A minibinder for a putative acetyltransferase

The surface to be covered lies on a putative acetyltransferase from Pseudomonadota. It is a largely nonpolar patch, where a helix rich in aliphatic side chains lies beside a strand and another short helical stretch, with loops carrying polar and charged residues around the rim.

Target sequence: MQRIPSRPAIRRFEPSDLPAGLILQAISYPAFLHEDAEAFASRLRLSASYCFVAERDGAVIAYLLAHGWIRQSPPPVGSVLSDTAGEVLFVHDLAVSVAGRGLNIGRALVWHAVASAARDGLLQAELIAVEKAAGYWRALGFAEEPVSPELSLKIATYGPEARWMTRSISDLSPKHDKNLAN

Starting minibinder, 94 residues: MEIIFSEESKREIKKLKERIETAIEKYPKNLSDRKKRSFIFYLDLVFEYLENKVDKDDISIEKAEKKFKEYLALIVEAAGDDGIDLISEILKKI

Predicted complex (target, then binder):
């Protein structure tokens, strides 16, 4: 009888994980959504980076790229990012290999990023759901929101099925002492 | 008409995969067992992805081979600092 595979561990996405991340991106997304190595790595370097991997037996089997960002300002695909105001958590990228199927790894990665951002005081998360993924994100508590014409143009560059979705994460944020005379 | 891997092409791709796995196992630098397993994991993942793309007529066999070489460089880099020598050994087997 073979051993049961070890449980995947979630940890911070490190620069040394970049080659694995690029492999998973390449097999998970169509080419027009690919970030090249520099753009991908720039998300790891942001001071408000919330990027994580799921690792099992020495291999990265899934990743999430998320970061603090300006509200309603999704960066164009291919952008090399620099620090900016961290108004919201922008969830950029989630890739789960077939080895992670049936393990709820995508949910665990998203929760890890959301919980970390909430601990840092962010109150909202934003994303663009691509390729009919809106149902997946809806199951994780995201909802589609009306968008301005300007935002609609930015969203459209992520493909014809792209949807703007948001979620409050304020229930997860540590409360500041706003009920005290601060 | 659907384009399908010829039986000869599938056999050659499997032979290539086996030669790469053998080269990894026998690599003279001491690549850890953990890194060997992770390399084989990514190799399997990439082969399965490319085979599926060719089976669905999404890419040609020639494009799949080119893509494989590009991904192999990434897979070897993920195995650690010894990647350049390992890439050279594997590319000689192609």
């Amino acid at each position: 009888m073979q051993r049961i595979p070890s449980r995947p561990a979630i940890r911070r996405f490190e620069p040394s994980d970049l080659p694995a991340g690029l492999i998973l991106q390449a097999i998970s997304y169509p080419a027009f959504l690919h970030e090249d190595a520099e753009a991908f790595a720039s998300r790891l370097r942001l001071s408000a980076s919330y990027c994580f991997v799921a690792e099992r037996d020495g291999a990265v089997i899934a990743y999430l790229l998320a970061h603090g960002w300006i509200r309603q300002s999704p960066p164009p695909v291919g952008s090399v990012l620099s620090d900016t105001a961290g108004e919201v958590l922008f969830v950029h990228d989630l890739a789960v290999s077939v080895a992670g199927r049936g393990l709820n790894i995508g949910r665990a990665l998203v929760w890890h990023a959301v919980a970390s951002a909430a601990r840092d005081g962010l109150l909202q998360a934003e994303l663009i759901a691509v390729e009919k993924a809106a149902g997946y994100w809806r199951a994780l508590g995201f909802a589609e929101e009306p968008v301005s014409p300007e935002l609609s143009l930015k969203i459209a560059t992520y493909g014809p099925e792209a949807r703007w979705m948001t979620r409050s994460i304020s229930d997860l944020s540590p409360k500041h002492d706003k009920n005290l005379a601060n | 008409m659907e384009i399908i891997f010829s039986e000869e092409s599938k056999r050659e791709i499997k032979k290539l995969k086996e030669r790469i796995e053998t080269a990894i196992e026998k690599y003279p630098k001491n690549l850890s067992d953990r890194k060997k397993r992770s390399f084989i994991f990514y190799l399997d993942l990439v082969f399965e992805y490319l085979e599926n793309k060719v089976d669905k007529d999404d890419i040609s066999i020639e494009k799949a081979e080119k893509k494989f070489k590009e991904y192999l460089a990434l897979i070897v880099e993920a195995a650690g600092d010894d990647g350049i020598d390992l890439i050279s050994e594997i590319l000689k087997k192609i």

Every structure and binding outcome here comes from computed models of the complex, and none is measured.

The binder presents its second and third helices to the target. From helix 2, F41 lies against target A59, I61 and A99, while Y42 meets target A20, I23 and A59 and hydrogen-bonds to the backbone of target V60. Helix 3 runs along the target helix between P19 and A26. Each candidate is made from the best design so far, and mutations always refer to the binder.

Q: Does the candidate with R34E, E48D, Y49A and L74Y lose affinity for the target?

A: Yes, predicted affinity falls sharply. On binder helix 2, R34 touches target D57 and G58, whereas E34 keeps only G58, plausibly because the aspartate repels it. Binder A49 still reaches target I27 with a much smaller side chain, and position 48 has no lasting contact in either form. On helix 3, Y74 keeps target L22 and I23 but loses P19. The blame cannot be assigned to any one mutation, and we keep the starting design.

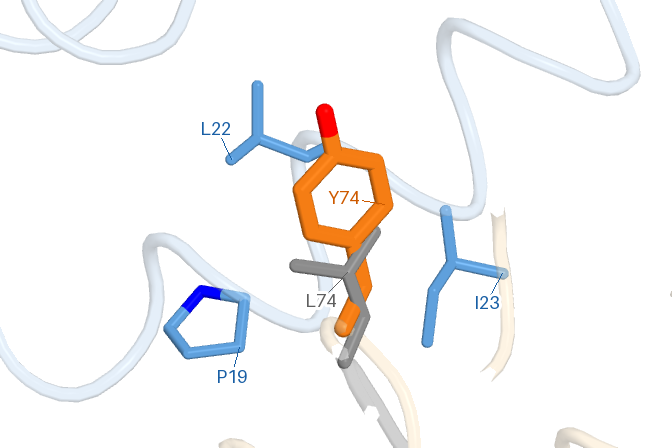
Binder L74Y beside target P19, L22 and I23, with the old side chain gray, the new one orange and target residues blue. Only one of the repeated predictions is pictured each time, with dashes for its possible hydrogen bonds; some don't hold up in repeat predictions, and the text doesn't count them.

Q: Does the candidate with F41L, Y42F, Y71P and I75F outperform the best design so far?

A: No, it is predicted to do far worse, and we discard it. Its placement on the target is too uncertain to read new contacts. Chemistry suggests some suspects: F42 lacks the hydroxyl that presumably bonds to target V60, and proline may distort helix 3 where Y71 rests on target A26. The other mutations reshape nonpolar contacts with the target's strand and I23.

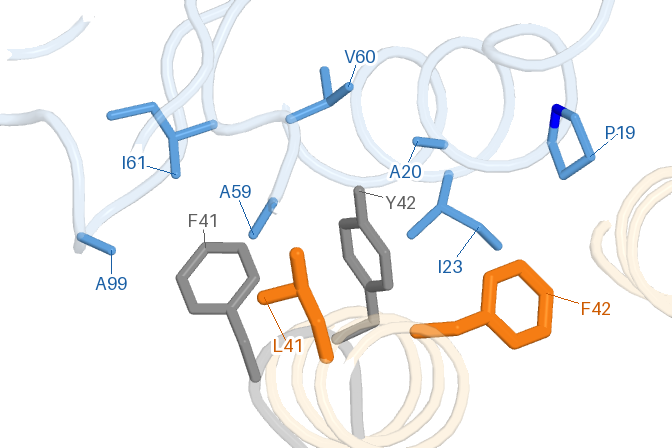
Binder Y42F and F41L among target A20, I23, A59, V60, I61 and A99.

Q: Should we prioritize Y71E with L74E when choosing binders to make?

A: No, predicted binding drops steeply, and the model finds no dependable arrangement of the complex. On helix 3, the original Y71 covers target A26, and L74 covers target P19, L22 and I23. These side chains offer a carboxylate no partner, so removing water from the glutamates is probably costly.

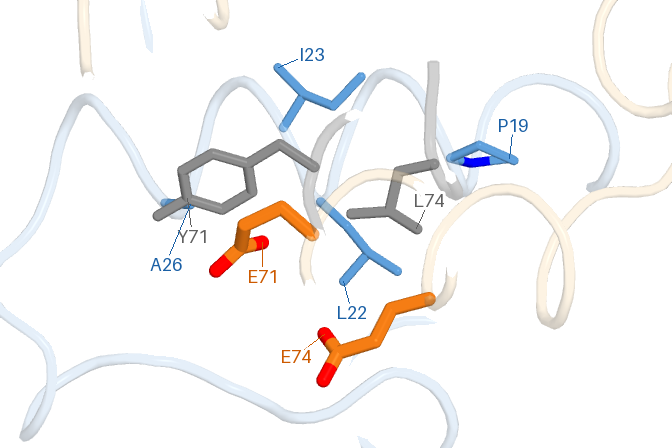
Binder L74E and Y71E, laid onto the earlier design's pose, near target P19, L22, I23 and A26.

Q: In short, what is the expected effect of L45F on binding?

A: It is expected to diminish binding greatly, so leucine stays. Binder L45, on helix 2, sits between target I27 and S97, and with phenylalanine the binder cannot be placed reliably. Both residues are hydrophobic, so the likely trouble is the bulk and rigidity of the ring.

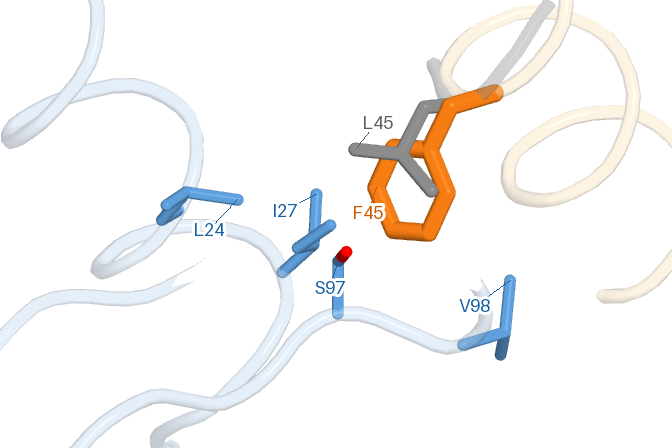
Binder L45F, laid onto the earlier design's pose, near target L24, I27, S97 and V98.

Q: Does R34K with Y71L favour or disfavour binding?

A: It favours binding in the prediction, and this becomes the best design so far. Binder K34 retains the arginine's positive charge and its contacts with target D57 and G58. Binder L71 only grazes target A26, on which the tyrosine rests more fully. The contacts do not explain the gain, and both mutations go forward together.

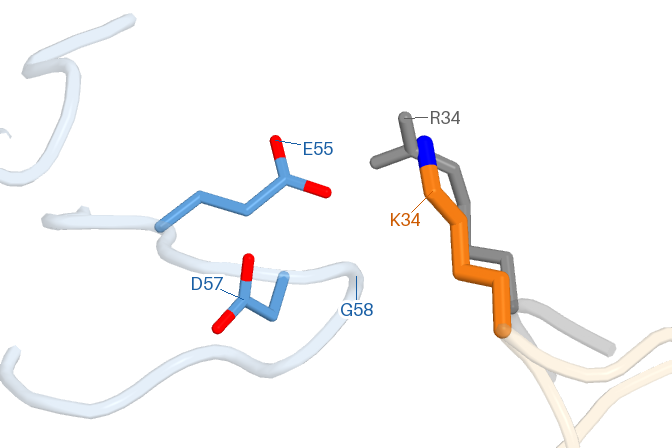
Binder R34K near target E55, D57 and G58.

Q: Does the Y49L candidate lose affinity?

A: Yes, modelled affinity is lower, and we retain tyrosine. Either side chain at this helix 2 position contacts target I27. The broad ring may cover it better, though the contacts alone show no reason for the loss.

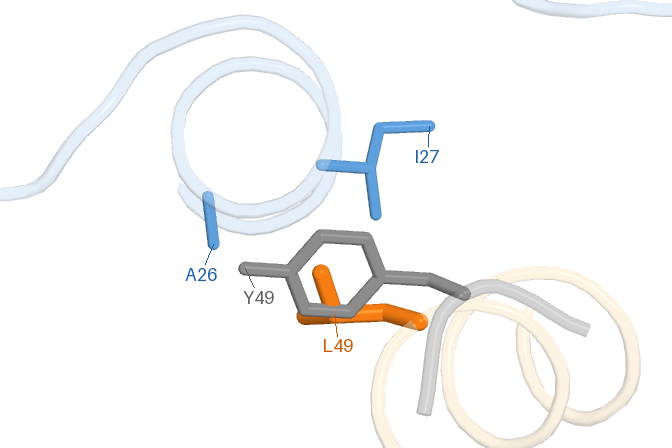
Binder Y49L beside target A26 and I27.

Q: Would you say that S38F, L45T, L74K and I75R together outperform the best design so far?

A: They underperform by a wide margin in the prediction, with no trustworthy bound position. Before mutation, binder S38 touches target A59, L45 touches target I27 and S97, and L74 and I75 both lean on target I23. Bringing charges onto that nonpolar helix is a plausible cause, although the helix 2 mutations may contribute.

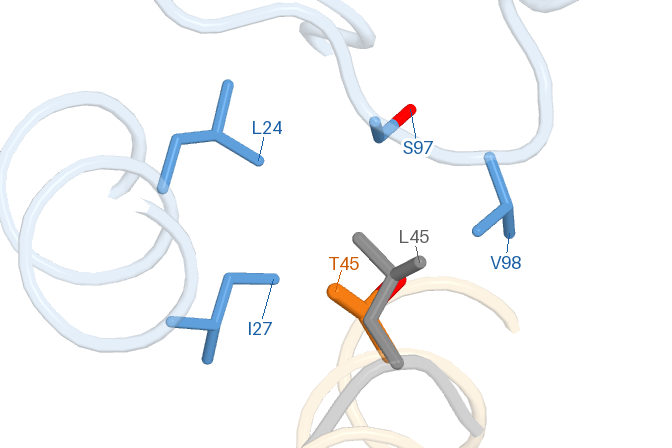
Binder L45T, laid onto the earlier design's pose, with target L24, I27, S97 and V98.

Q: Does the candidate with F41K, Y42H, L74P and A78H deserve priority?

A: No, computed binding is much weaker, and where the binder would sit is unclear. The candidate replaces both aromatics that contact the target's strand with more polar residues. It also puts proline into helix 3, and a bulky histidine where binder A78 meets target A20. Any of these could do harm.

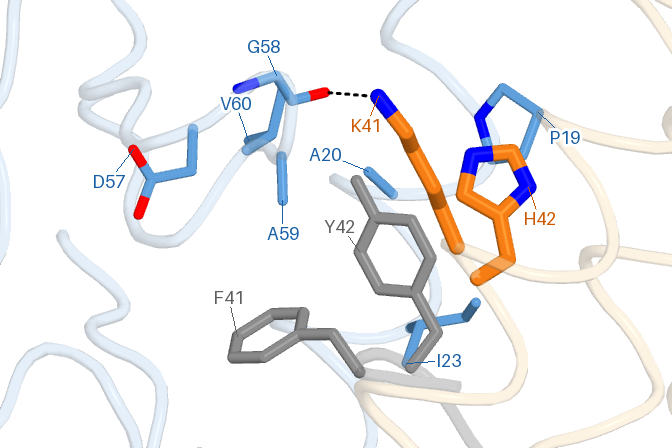
Binder Y42H and F41K with target P19, A20, I23 and D57 through V60.

Q: What should we expect from Y42M with E77P?

A: Binding is expected to diminish greatly. Binder M42 touches target P19 and A20, giving up the tyrosine's contacts with I23 and A59 and its hydrogen bond to V60. Binder position 77 leaves target P19 and merely brushes target A37.

Elsewhere, binder L45, V46 and E48 gain contacts with target L24, I23 and V98 respectively, while binder K34 loses target D57 and L74 loses target I23. This suggests that the whole binder shifts, and that the new contacts do not repay the lost ones. Neither mutation is kept.

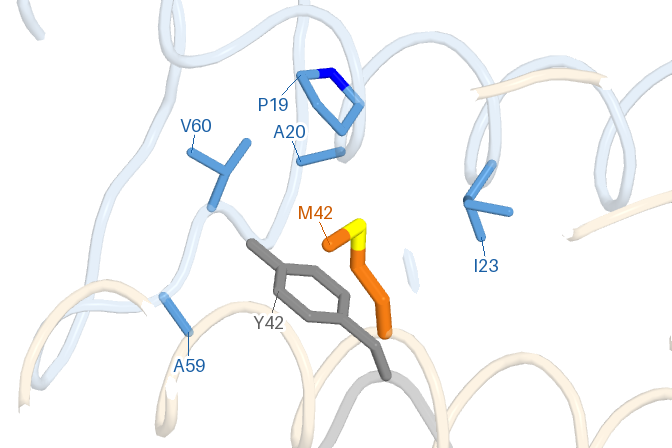
Binder Y42M among target P19, A20, I23, A59 and V60.

Q: Do Y42I and E48V work for or against binding?

A: Strongly against, according to the prediction, and no convincing complex emerges. Binder E48 only skims target V98, whereas Y42 bridges the target's helix and strand. Isoleucine has neither the reach nor the hydroxyl of tyrosine, which makes it the likelier culprit, though it is not tested alone.

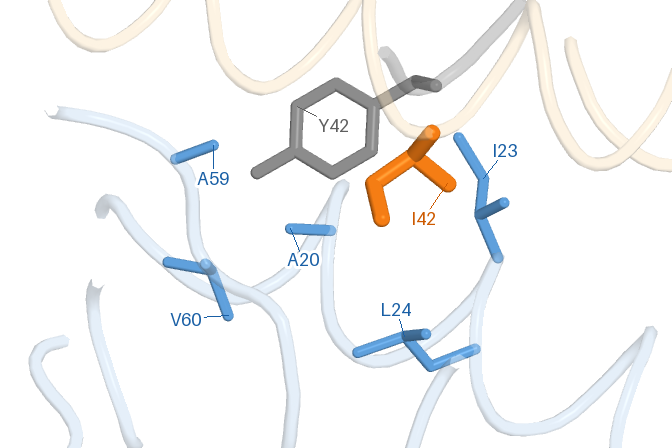
Binder Y42I with target A20, I23, L24, A59 and V60.

Q: Does K15E cost the binder affinity?

A: No, predicted affinity is about the same. Position 15 is on binder helix 1, and neither residue there keeps in touch with the target, which probably explains why a charge reversal matters so little. The best design so far keeps K15.

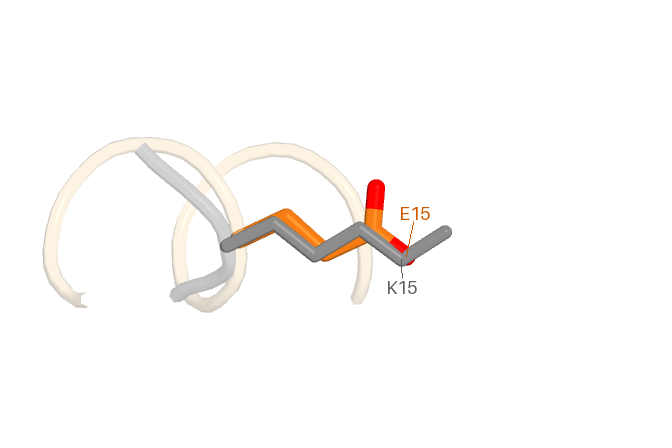
Binder K15E, with no target residue near enough to draw.

Q: Does S38I outperform the best design so far?

A: Yes, it is predicted to bind better, and we carry it forward. On helix 2, serine contacts target A59, while isoleucine settles against target G58. Glycine leaves its backbone exposed, and a larger nonpolar side chain may cover it well. Binder K34 meanwhile loses target D57 and G58, so those contacts appear dispensable here.

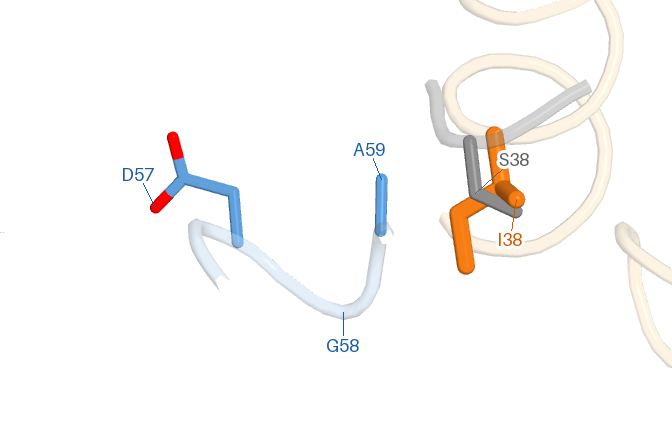
Binder S38I beside target D57, G58 and A59.

Q: Should we prioritize the combination of I38A, F41Y, L71Y and E77Q?

A: No, predicted binding falls. Binder Y41 keeps target A59 and I61, trades A99 for V60, and hydrogen-bonds to target S97 and the V60 backbone. Binder A38 hardly reaches target G58, Y71 regains fuller contact with target A26, and Q77 stays on target P19. Shrinking residue 38, restoring Y71 or burying a new hydroxyl could each carry a cost. Notice that added hydrogen bonds do not guarantee a better design.

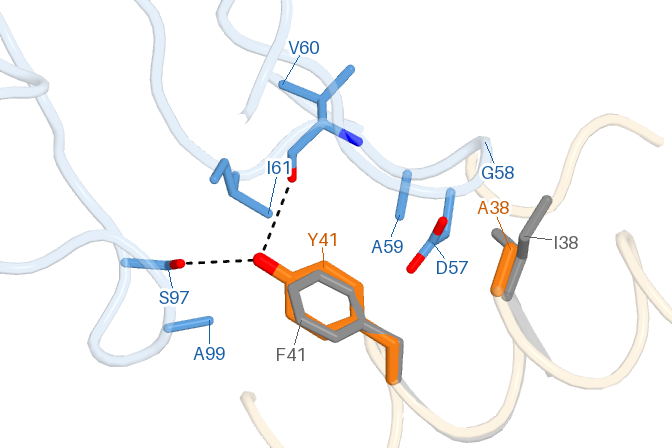
Binder F41Y and I38A with target G58, A59, V60, I61, S97 and A99.

Q: What is the expected effect of Y42Q, L45Y, V46I and L71I?

A: Binding is expected to be far weaker, and the new contacts cannot be determined with confidence. Binder V46 and L71 touch the target's helix only lightly beforehand. Suspicion therefore falls on removing the Y42 ring and adding a ring at 45, both of which echo earlier losses. We set the candidate aside.

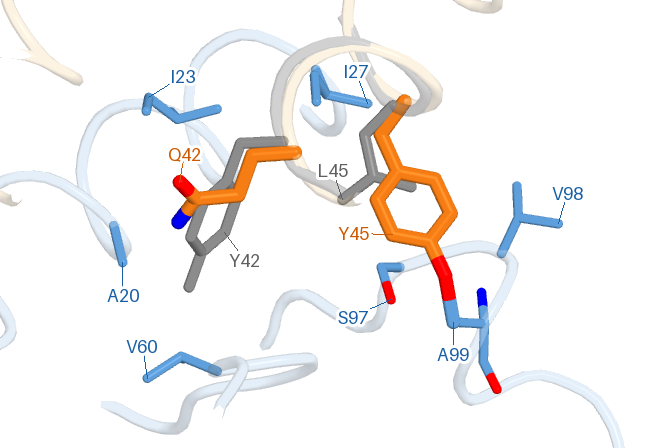
Binder L45Y and Y42Q with target A20, I23, I27, V60 and S97 through A99.

Q: Do L45E, N52R, A73S and L74Y favour or disfavour binding?

A: They favour predicted binding, and all are kept. Binder E45 gives up the leucine's contact with target I27, lies against target S97 and V98, and hydrogen-bonds to the backbone of V98 and A99. Those residues begin a target helix, where free backbone NH groups typically welcome a carboxylate.

Binder Y74 covers target P19, L22 and I23, as leucine does, so the earlier loss involving L74Y may reflect its companions. Binder L71 now rests on target A26, and position 73 still makes no lasting contact. Binder R52, replacing an uninvolved asparagine, comes near target R101, a potentially repulsive pairing. E45 is an attractive explanation for the gain, but no candidate isolates it.

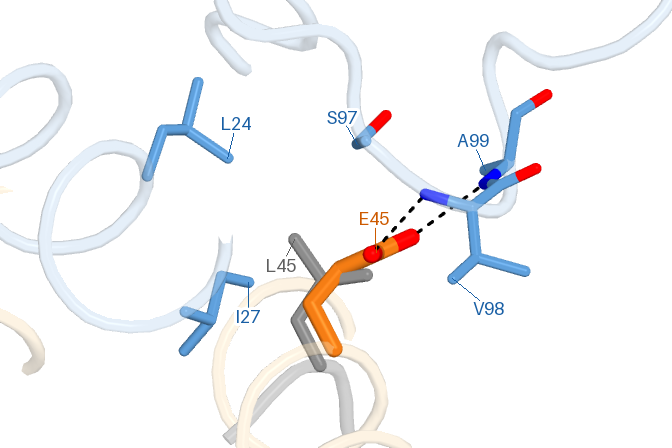
Binder L45E with target L24, I27, S97, V98 and A99.

This candidate is the best overall. It carries R34K, S38I, L45E, N52R, Y71L, A73S and L74Y, is placed on the target with confidence, and is predicted to bind far better than the start.

Final sequence: MEIIFSEESKREIKKLKERIETAIEKYPKNLSDKKKRIFIFYLDEVFEYLERKVDKDDISIEKAEKKFKELLSYIVEAAGDDGIDLISEILKKI

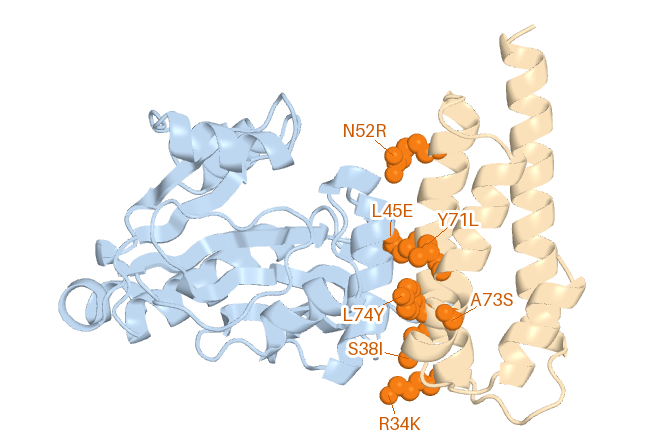
The whole final complex, with the target pale blue, the binder pale orange and side chains that differ from the start as orange spheres.

So what does this target want? On binder helix 2, the predictions favour phenylalanine at 41 against the target's strand and tyrosine at 42 bonded to the backbone of target V60. Every candidate replacing Y42 fares far worse, though always alongside other mutations. Around that core they favour isoleucine at 38 over target G58, tyrosine at 49 on target I27 and, in the final combination, glutamate at 45 facing the backbone of target V98 and A99.

On helix 3, they favour uncharged side chains over the target's nonpolar helix: leucine at 71, leucine or tyrosine at 74, isoleucine at 75 and alanine at 78. They argue against an aromatic ring at 45 and, less directly because the mutations come in groups, against charges at 41, 71, 74 or 75 and prolines within helix 3.